# Side-chain replacements in a nanobody against a DUF1488 protein

The target was a DUF1488 domain-containing protein from Pseudoalteromonas.

Target sequence: MNQSIIFVDRVEYDESTKRISFFAQVSGQLIRCFYLTNKSEKDAISDFESKKFDYEDIAESAIEDELYNDEGLIEVEELL

Starting nanobody, numbered sequentially along the chain: EVQLVESGGGLVQAGGSLRLSCAASGFTVSSNLMGWYRQAPGKQRVVVASITRRGSEYYSNSVKGRFTISRDNAKNTVYLQMNSLKPEDTAVYYCAKLGFRPVGGDPDDLAYWGQGTQVTVSS

Folding the sequences together gives this model.
């Protein structure tokens, strides 16, 4: 199944949940893709940016398989 | 039916090398995020290496510089070359097709593992 998937230029870190999130627009729905990390905010964002294309590729595969929930959330594995 | 069959484990002296193989069927390894996990006695299963669809390689700090993940798309097989082995590398090693889940889903429903292959590194 092919869908129009557009990753937006937005990354968020939530200290209380230890989540780093990035976002895709899929047929008018915003999908939040996240992973858990023990890194500090600065290190987590820097690490994500260095691996951004790989994270987006992983998320794209999951979105093509419709693995997001009704609230548009997917958890992915942190890349070491 | 997805199947992953690990092989190549064994007993080796510290400083030695082993090459693990993971023959996959039921899916294409080059189209998936693939990884190697290990579980030492009494420990949790942890990731040691992964390779993305694009071919990017990622390693835990404990194995970086010593282990190399690779794949042979023609044989639908993933490898883990393990060099400079240490006794703390002793574990059962599992090949995995790594999964994704909606929040609140069962993570084991999205991941497939093989039966594992034992690696024992003597001092």
């Amino acid at each position: 199944m092919n869908q129009s998937i557009i990753f937006v230029d937005r990354v968020e870190y939530d200290e209380s949940t230890k989540r780093i999130s990035f976002f895709a627009q899929v047929s008018g729905q915003l999908i939040r893709c996240f992973y858990l990390t023990n890194k500090s905010e600065k290190d987590a964002i820097s690490d994500f940016e260095s691996k951004k294309f790989d994270y987006e590729d992983i998320a794209e595969s999951a979105i093509e398989d419709e693995l997001y929930n009704d609230e548009g959330l997917i958890e992915v594995e942190e890349l070491l | 039916e997805v199947q992953l069959v690990e092989s190549g484990g064994g007993l080796v002296q510290a400083g030695g090398s082993l090459r693990l193989s993971c023959a996959a069927s039921g899916f294409t390894v080059s189209s998936n995020l693939m990884g190697w996990y290990r579980q030492a006695p009494g420990k949790q299963r942890v990731v040691v290496a992964s390779i993305t669809r694009r071919g990017s390689e990622y390693y835990s700090n404990s194995v970086k510089g010593r282990f190399t993940i690779s794949r042979d798309n023609a044989k639908n097989t993933v490898y883990l070359q393990m060099n400079s082995l240490k006794p703390e590398d002793t574990a059962v090693y599992y090949c995995a097709k790594l999964g994704f889940r909606p929040v609140g889903g069962d993570p084991d429903d999205l991941a497939y593992w093989g039966q594992g292959t034992q690696v024992t590194v003597s001092s």

All structures and binding effects were predicted by computation, and none was measured.

## Candidate 1: Tyr58Lys + Arg101Lys

The complex bearing Tyr58Lys + Arg101Lys was predicted to be far looser than that of the starting design, which remained the reference (the best design so far). In CDR2, Tyr58 had rested against target Lys51, Leu79 and Leu80 and hydrogen-bonded to target Asp54. In CDR3, Arg101 had formed a salt bridge and a backbone hydrogen bond with target Glu75. The candidate could not be placed reliably, so the lost aromatic packing was only a plausible cause.

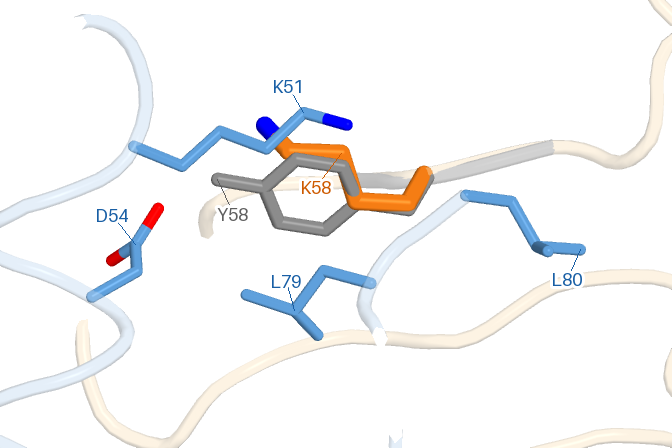
Tyr58Lys is overlaid on the reference pose, with the old side chain gray, the new one orange and target Lys51, Asp54, Leu79 and Leu80 blue. Throughout, dashed lines are the polar contacts of just the one model drawn; the text counts only contacts that most of the models share.

## Candidate 2: Arg53Tyr + Ser56Thr

Carrying Arg53Tyr + Ser56Thr, the binder was impaired in predicted binding, and the reference stood. Both CDR2 residues had faced an acidic helix, Arg53 pairing with target Asp57 and Ser56 hydrogen-bonding to target Asp54. No dependable pose emerged, but tyrosine removed a complementary charge, and threonine's extra methyl group may have crowded the hydrogen bond.

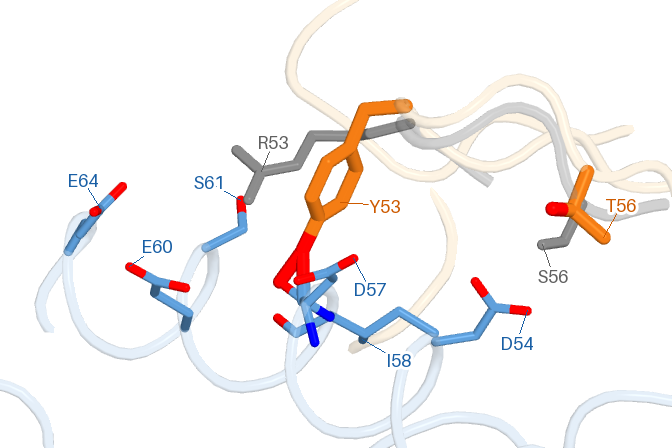
Arg53Tyr + Ser56Thr is shown with target Asp54, Asp57, Ile58 and Ser61.

## Candidate 3: Arg54Tyr + Tyr58Arg

With Arg54Tyr + Tyr58Arg, the modelled binder held the target about as firmly as the reference did, and the pair was not adopted. Tyrosine at binder position 54 gave up a salt bridge to target Asp54 and lay against target Phe53 and Asp57. The new Arg58 bridged to that same Asp54 and hydrogen-bonded to the backbone of target Leu80, though it sat near the like charge of target Lys51. The gains and losses may have cancelled.

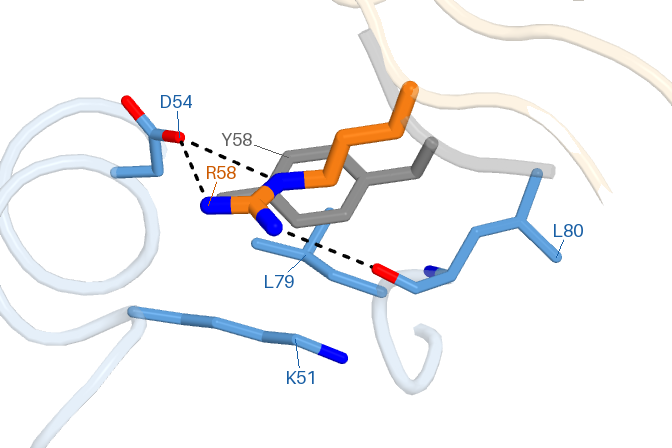
Tyr58Arg is shown among target Lys51, Asp54, Leu79 and Leu80.

## Candidate 4: Tyr58Lys + Phe100Met

Per the model, Tyr58Lys + Phe100Met probably impaired recognition of the target severely, and the pair was dropped. Phe100 in CDR3 had covered a hydrophobic patch formed by target Ile58, Ala62, Leu67 and Val76. Exchanging both this ring and the binder's Tyr58 for flexible chains may have cost too much packing, although no trustworthy pose was available to confirm it.

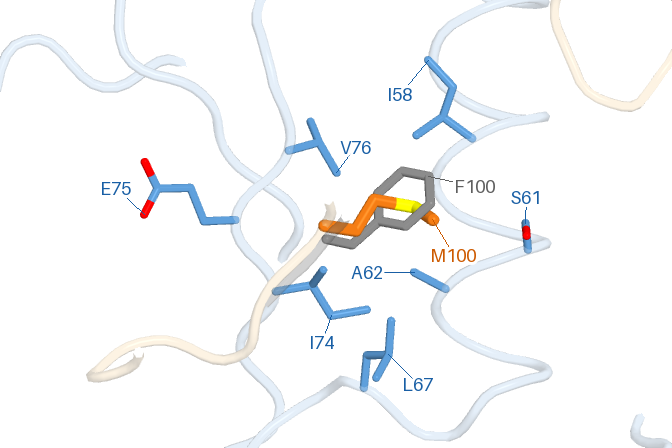
Phe100Met is shown with target Ile58, Ala62, Leu67 and Val76.

## Candidate 5: Ser50Gly + Phe100Tyr

Relative to the reference, Ser50Gly + Phe100Tyr seemed to disfavor complex formation in the model and was not kept. Tyr100 retained much of the hydrophobic packing and added a hydrogen bond to target Asp65, while binder Gly99 gained a backbone hydrogen bond with target Glu77. Ser50 in CDR2 had only grazed target Leu79, so the contacts did not explain the decline. Glycine may have made that segment too flexible.

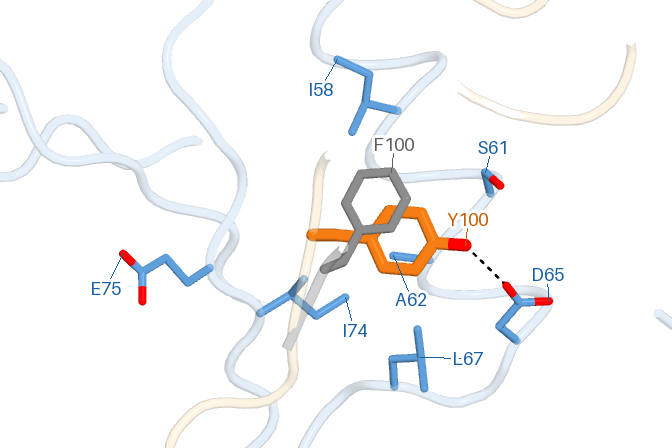
Phe100Tyr is shown with target Ser61, Ala62, Asp65 and Leu67.

## Candidate 6: Leu98Ala + Phe100Tyr

The complex bearing Leu98Ala + Phe100Tyr was predicted to be tighter, and this candidate became the reference. The hydrogen bonds from Tyr100 to target Asp65 and from Gly99 to target Glu77 appeared again. Ala98 in CDR3 lightly touched that glutamate, whereas leucine had made no lasting contact. Elsewhere, binder Val103 reached target Ile74, and binder Arg53 traded its salt bridge for a hydrogen bond to target Ser61.

Since Candidate 5 shared Phe100Tyr, the difference lay in the partner replacements: Leu98Ala helped, Ser50Gly hurt, or both.

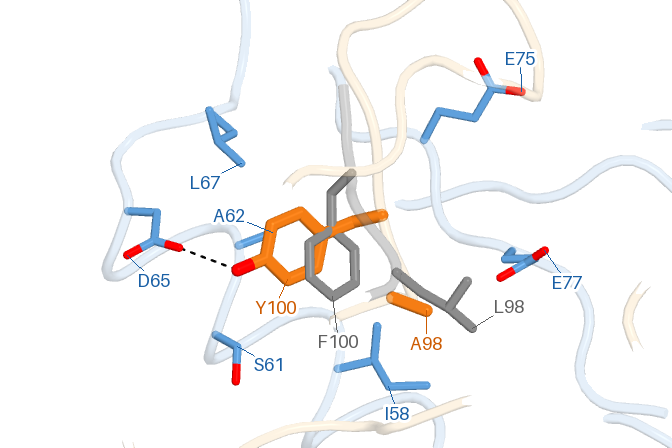
Leu98Ala + Phe100Tyr is shown with target Ser61, Ala62, Asp65, Leu67 and Glu77.

## Candidate 7: Arg53Lys + Arg101His

Carrying Arg53Lys + Arg101His, the binder was greatly improved in predicted binding, and both replacements joined the reference. Lys53 stayed against target Asp57 but lacked the hydrogen bond to target Ser61. His101 preserved the backbone hydrogen bond with target Glu75, gave up the salt bridge and extended its packing to target Glu77. Binder Tyr100 also settled against target Asp65. These modest changes did not readily explain so large a gain, though smaller side chains may have let the loops fit better.

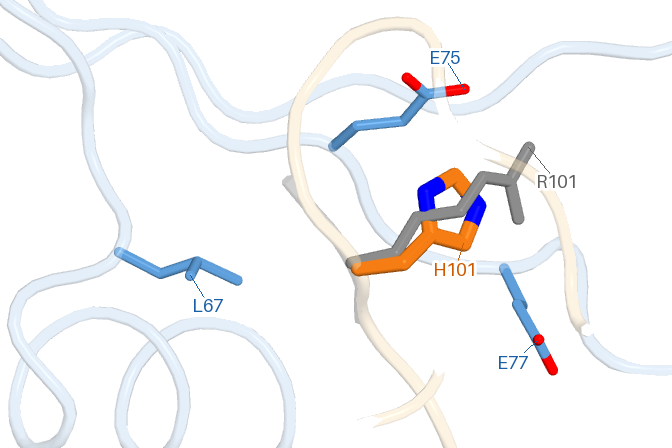
Arg101His is shown with target Leu67, Glu75 and Glu77.

## Candidate 8: Gly99Leu + Val103Arg

With Gly99Leu + Val103Arg, the binder was expected to hold the target far less firmly, and the reference stood. Gly99 had bonded backbone to backbone with target Glu77, and Val103 had nestled against target Phe34, Leu73 and Ile74. The model found no convincing arrangement. Leucine may have obstructed the close approach of CDR3, and arginine was probably a poor match for a nonpolar patch.

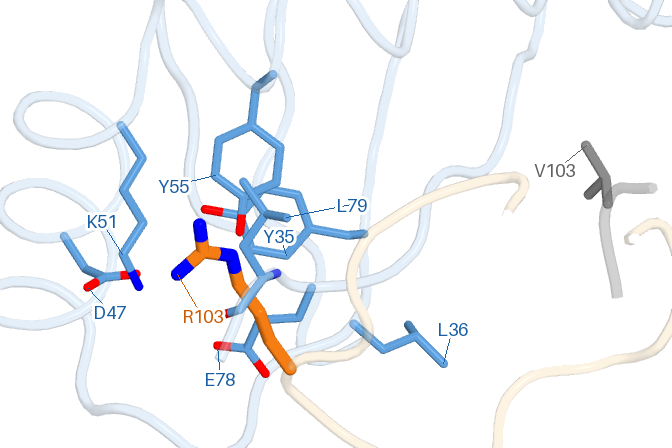
Val103Arg is overlaid on the reference pose, with target Tyr35, Leu36, Asp47, Lys51, Tyr55, Glu78 and Leu79 drawn.

## Candidate 9: Tyr58Ala + Tyr100Asp

According to the model, Tyr58Ala + Tyr100Asp probably weakened recognition sharply, and the pair was discarded. Alanine removed the ring that had lain against target Lys51, Leu79 and Leu80. Aspartate removed the other ring and put a negative charge at a position that had faced target Asp65. Lost packing and repulsion were both reasonable explanations, but the pose was too uncertain to tell.

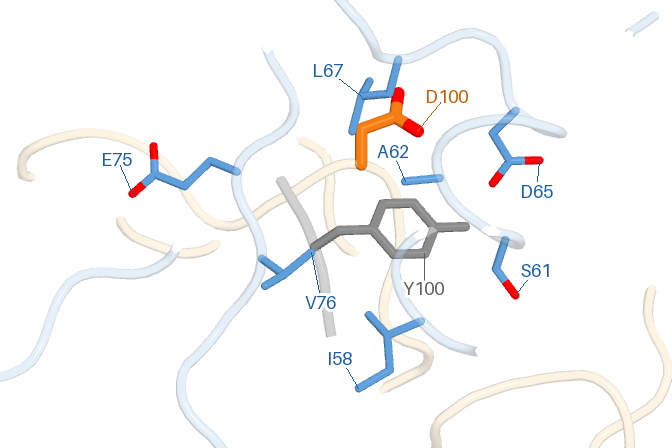
Tyr100Asp is overlaid on the reference pose near target Ala62, Asp65, Leu67 and Val76.

## Candidate 10: Gly99Met + Pro107His

Gly99Met + Pro107His seemed to strongly disfavor the computed complex, leaving the reference in place. Met99 leaned on target Glu77 without glycine's backbone hydrogen bond, and His107 in CDR3 lost proline's faint contact with the same residue. Binder Tyr100 also came away from target Ser61 and Asp65, suggesting that a side chain at position 99 could disturb its neighbor.

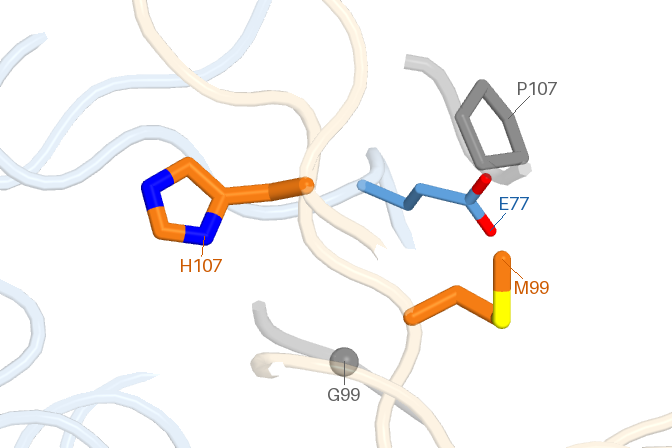
Gly99Met + Pro107His is shown near target Glu77, with the reference binder overlaid on the new pose.

## Candidate 11: Tyr100Leu + Pro107Ser

The complex bearing Tyr100Leu + Pro107Ser was predicted to be looser, so neither replacement was kept. Leu100 still touched target Ala62 and Val76, but no longer the target's Ser61, Asp65 or Leu67. Ser107 made no stable contact. A salt bridge from binder Lys97 to target Asp65 disappeared, as did a hydrogen bond from the backbone of binder Gly104 to target Glu75. Leucine apparently offered hydrophobicity without tyrosine's reach or polar tip.

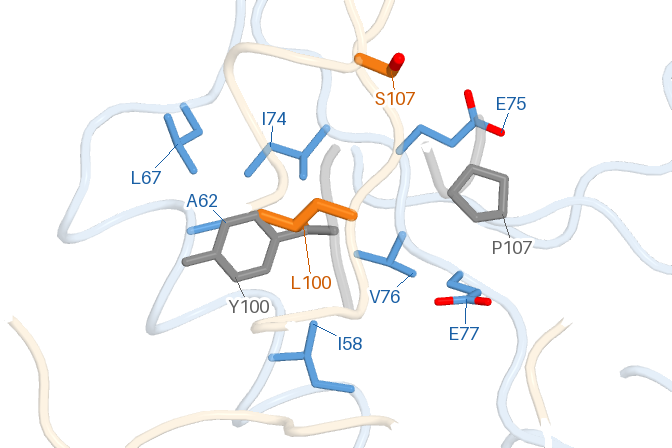
Tyr100Leu + Pro107Ser is shown with target Ala62, Leu67, Val76 and Glu77.

## Candidate 12: Ser56Ile + Leu110Val

Carrying Ser56Ile + Leu110Val, the binder was badly impaired in predicted binding and was set aside. Isoleucine could not reproduce the hydrogen bond from Ser56 to target Asp54, whereas Leu110 in CDR3 had merely brushed target Glu77. The lost hydroxyl was thus the more obvious suspect, though no reliable structure supported that inference.

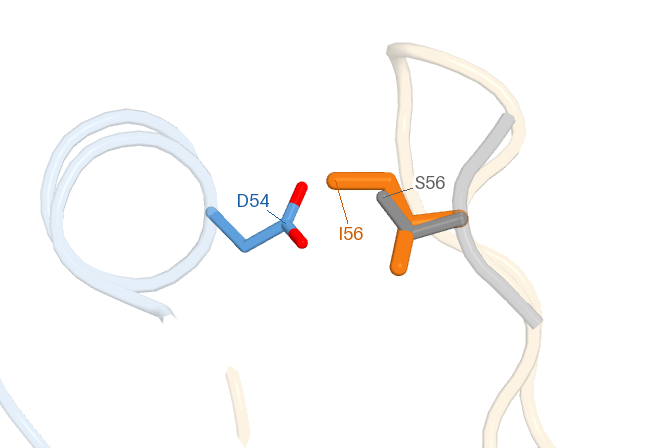
Ser56Ile is overlaid on the reference pose beside target Asp54.

## Candidate 13: Asn32Gly + Tyr100Asp

With Asn32Gly + Tyr100Asp, the binder was computed to hold the target much less firmly, and the reference was unchanged. Asn32 in CDR1 had only skimmed target Ser61, while Tyr100 had made broad contact. As in Candidate 9, a binder with Asp100 had no well-defined pose, consistent with an acid being unsuited to the hydrophobic patch beside target Asp65.

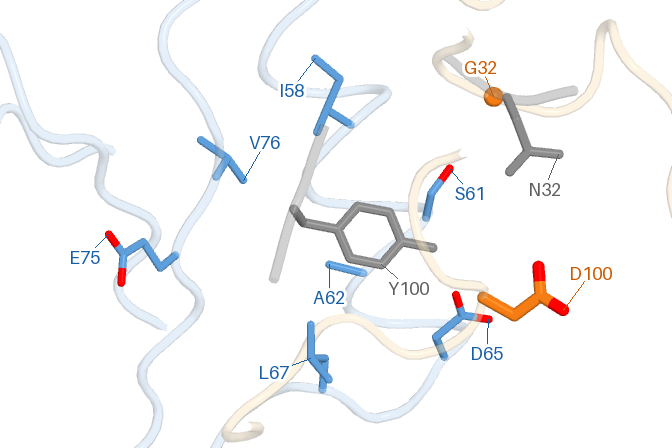
Asn32Gly + Tyr100Asp is overlaid on the reference pose near target Ser61, Ala62, Asp65 and Leu67.

## Candidate 14: Ser31Ile + Gly99Ala

Per the model, Ser31Ile + Gly99Ala probably impaired recognition greatly, and the pair was rejected. Ile31 in CDR1 lost serine's slight contact with target Ser61, and Ala99 lost the backbone hydrogen bond with target Glu77. The binder shifted, breaking the links from its Lys97 and Tyr100 to target Asp65. Even a methyl group may have been too much at position 99, although that position was never changed alone.

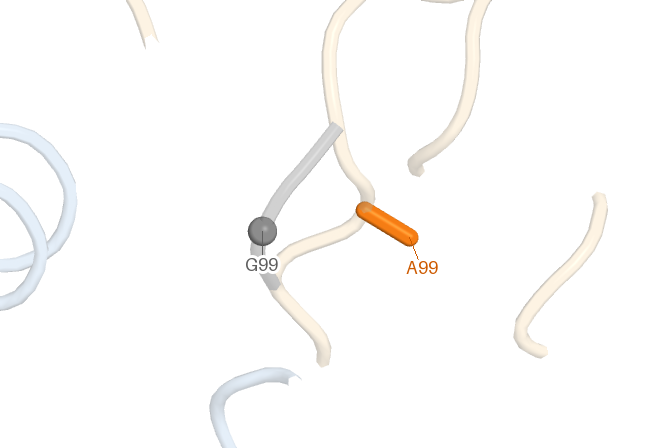
Gly99Ala is shown with the reference binder overlaid on the new pose and no target residue near enough to draw.

## Candidate 15: Tyr59Phe + Gly105Met

Relative to the reference, Tyr59Phe + Gly105Met seemed to disfavor binding in the model and was not carried forward. Either ring at CDR2 position 59 made only glancing contact with target Leu80. In CDR3, Met105 lost glycine's light touch on target Glu75, and the adjacent Gly104 lost its hydrogen bond to that residue. Methionine may have altered the shape of this glycine-rich stretch.

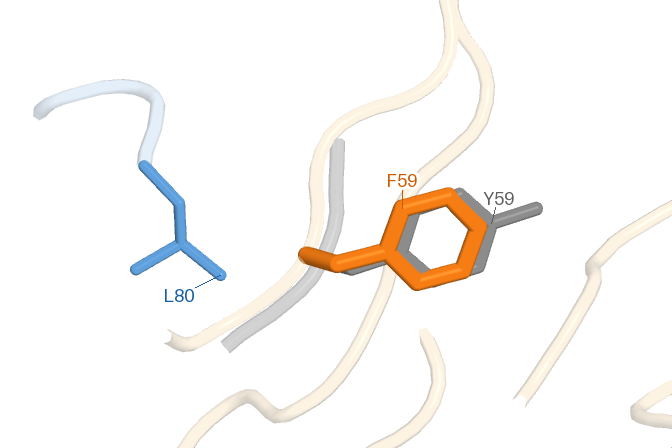
Tyr59Phe is shown beside target Leu80.

## Candidate 16: Arg54Tyr + Tyr59Ile

The complex bearing Arg54Tyr + Tyr59Ile was predicted to be far looser, and the reference stood. In that reference, Arg54 lay against target Phe53 and formed a salt bridge with target Asp57, while Tyr59 scarcely reached target Leu80. The candidate's own placement was uncertain. Arg54Tyr had been tolerated in Candidate 3, perhaps because Arg58 restored a positive charge to CDR2. Here nothing did, and isoleucine may have added a cost of its own.

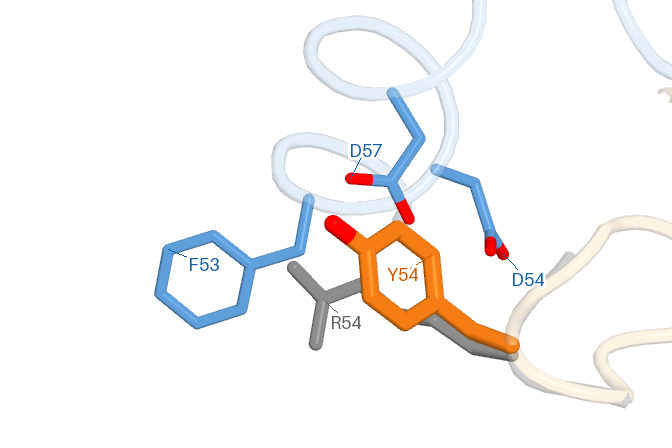
Arg54Tyr is overlaid on the reference pose near target Phe53, Asp54 and Asp57.

## Candidate 17: Asn32Phe + Leu110Tyr

Carrying Asn32Phe + Leu110Tyr, the binder was improved in predicted binding and became the reference. Two marginal positions now made real contact, Phe32 with target Ser61 and Tyr110 with target Leu67. Binder Tyr58 also regained packing against target Asp54. The added aromatic surface apparently outweighed the loss of the Lys97 salt bridge to target Asp65 and the Gly104 hydrogen bond to target Glu75, though neither ring could be credited separately.

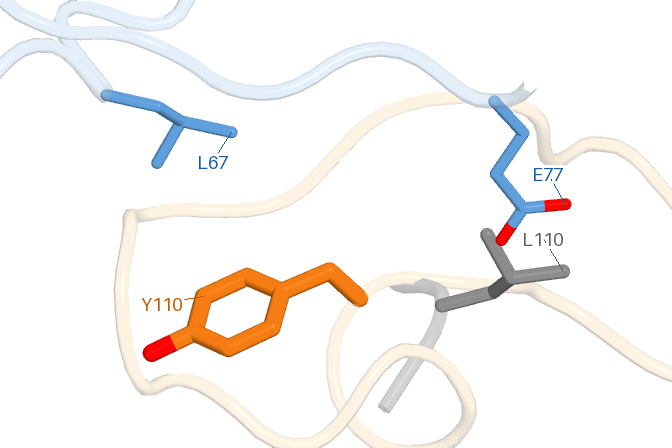
Leu110Tyr is shown with target Leu67 and Glu77.

## Candidate 18: Tyr58His + Tyr100Arg

With Tyr58His + Tyr100Arg, the modelled binder held the target less firmly, so both tyrosines stayed. His58 kept most of the packing and hydrogen-bonded to the backbone of target Leu80, but lost touch with target Asp54. Arg100 formed a salt bridge with target Asp65 and hydrogen-bonded to target Ser61, but left target Val76. The new polar contacts may not have repaid the cost of stripping water from a charged group.

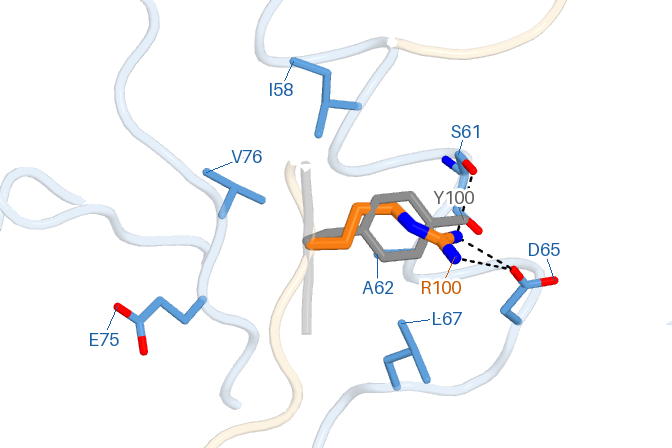
Tyr100Arg is shown with target Ile58, Ser61, Ala62, Asp65, Leu67 and Val76.

## Candidate 19: Ser50Phe + Pro102Met

According to the model, Ser50Phe + Pro102Met probably impaired recognition severely, and the reference was retained. Phe50 reached target Glu77, Leu79 and Leu80, and Met102 in CDR3 lay against target Leu67 as proline had. These contacts did not account for the result. Crowding by the new ring or the loss of proline's rigidity could have contributed.

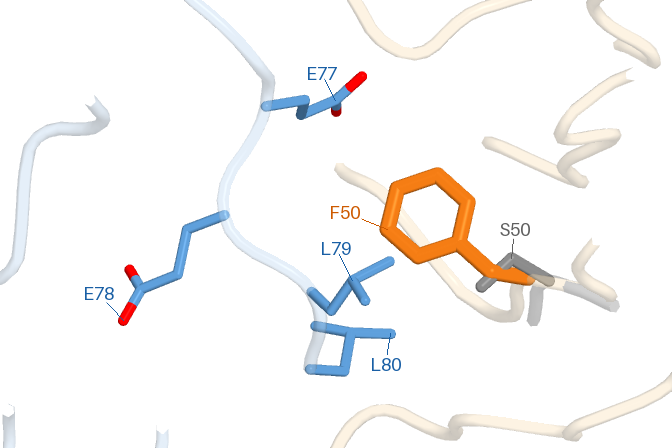
Ser50Phe is shown with target Glu77, Glu78, Leu79 and Leu80.

## The final design

Candidate 17 was the best design overall and was predicted to bind far better than the starting nanobody. It carried Asn32Phe + Arg53Lys + Leu98Ala + Phe100Tyr + Arg101His + Leu110Tyr.

Final sequence: EVQLVESGGGLVQAGGSLRLSCAASGFTVSSFLMGWYRQAPGKQRVVVASITKRGSEYYSNSVKGRFTISRDNAKNTVYLQMNSLKPEDTAVYYCAKAGYHPVGGDPDDYAYWGQGTQVTVSS

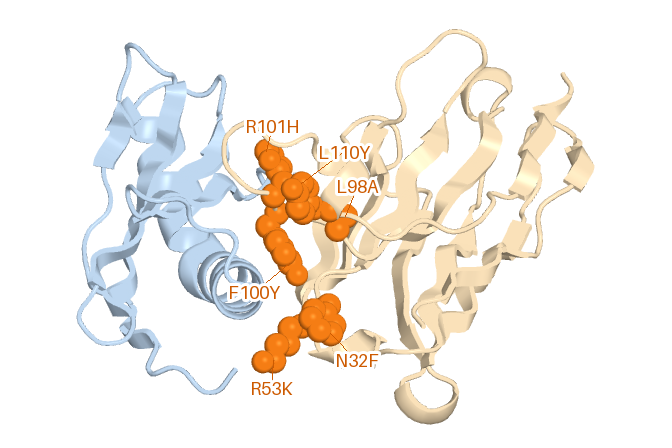
The final complex is shown with the target pale blue, the binder pale orange and the side chains that differ from the start as orange spheres.

## What this target wants from a binder

The predictions favored an interface built around two binder tyrosines, each combining ring packing with a hydrogen bond to an acid. Tyr58 lay against target Lys51, Leu79 and Leu80 and bonded to target Asp54. Tyr100 covered target Ile58, Ala62, Leu67 and Val76 and bonded to target Asp65. Because replacements came in pairs, preferences at single positions remained inferences.

In CDR2, the favored designs met the target's Asp54 and Asp57 with small hydroxyl residues at positions 52 and 56 and basic residues at 53 and 54. In CDR3, they used the backbones of Gly99 and His101 to bond with target Glu77 and Glu75, and kept Pro102 and Val103 against nonpolar surface. A salt bridge from position 101 was dispensable. Alanine at 98 accompanied one predicted gain, Lys53 with His101 gave the largest, and aromatic rings at peripheral positions 32 and 110 gave another.

The predictions disfavored candidates with a side chain at binder position 99, an acidic, aliphatic or basic residue at 100, lysine, alanine or histidine at 58, a branched residue at 56, or arginine at 103. Candidates that shrank or enlarged binder Ser50 also fared worse, even when they gained contacts.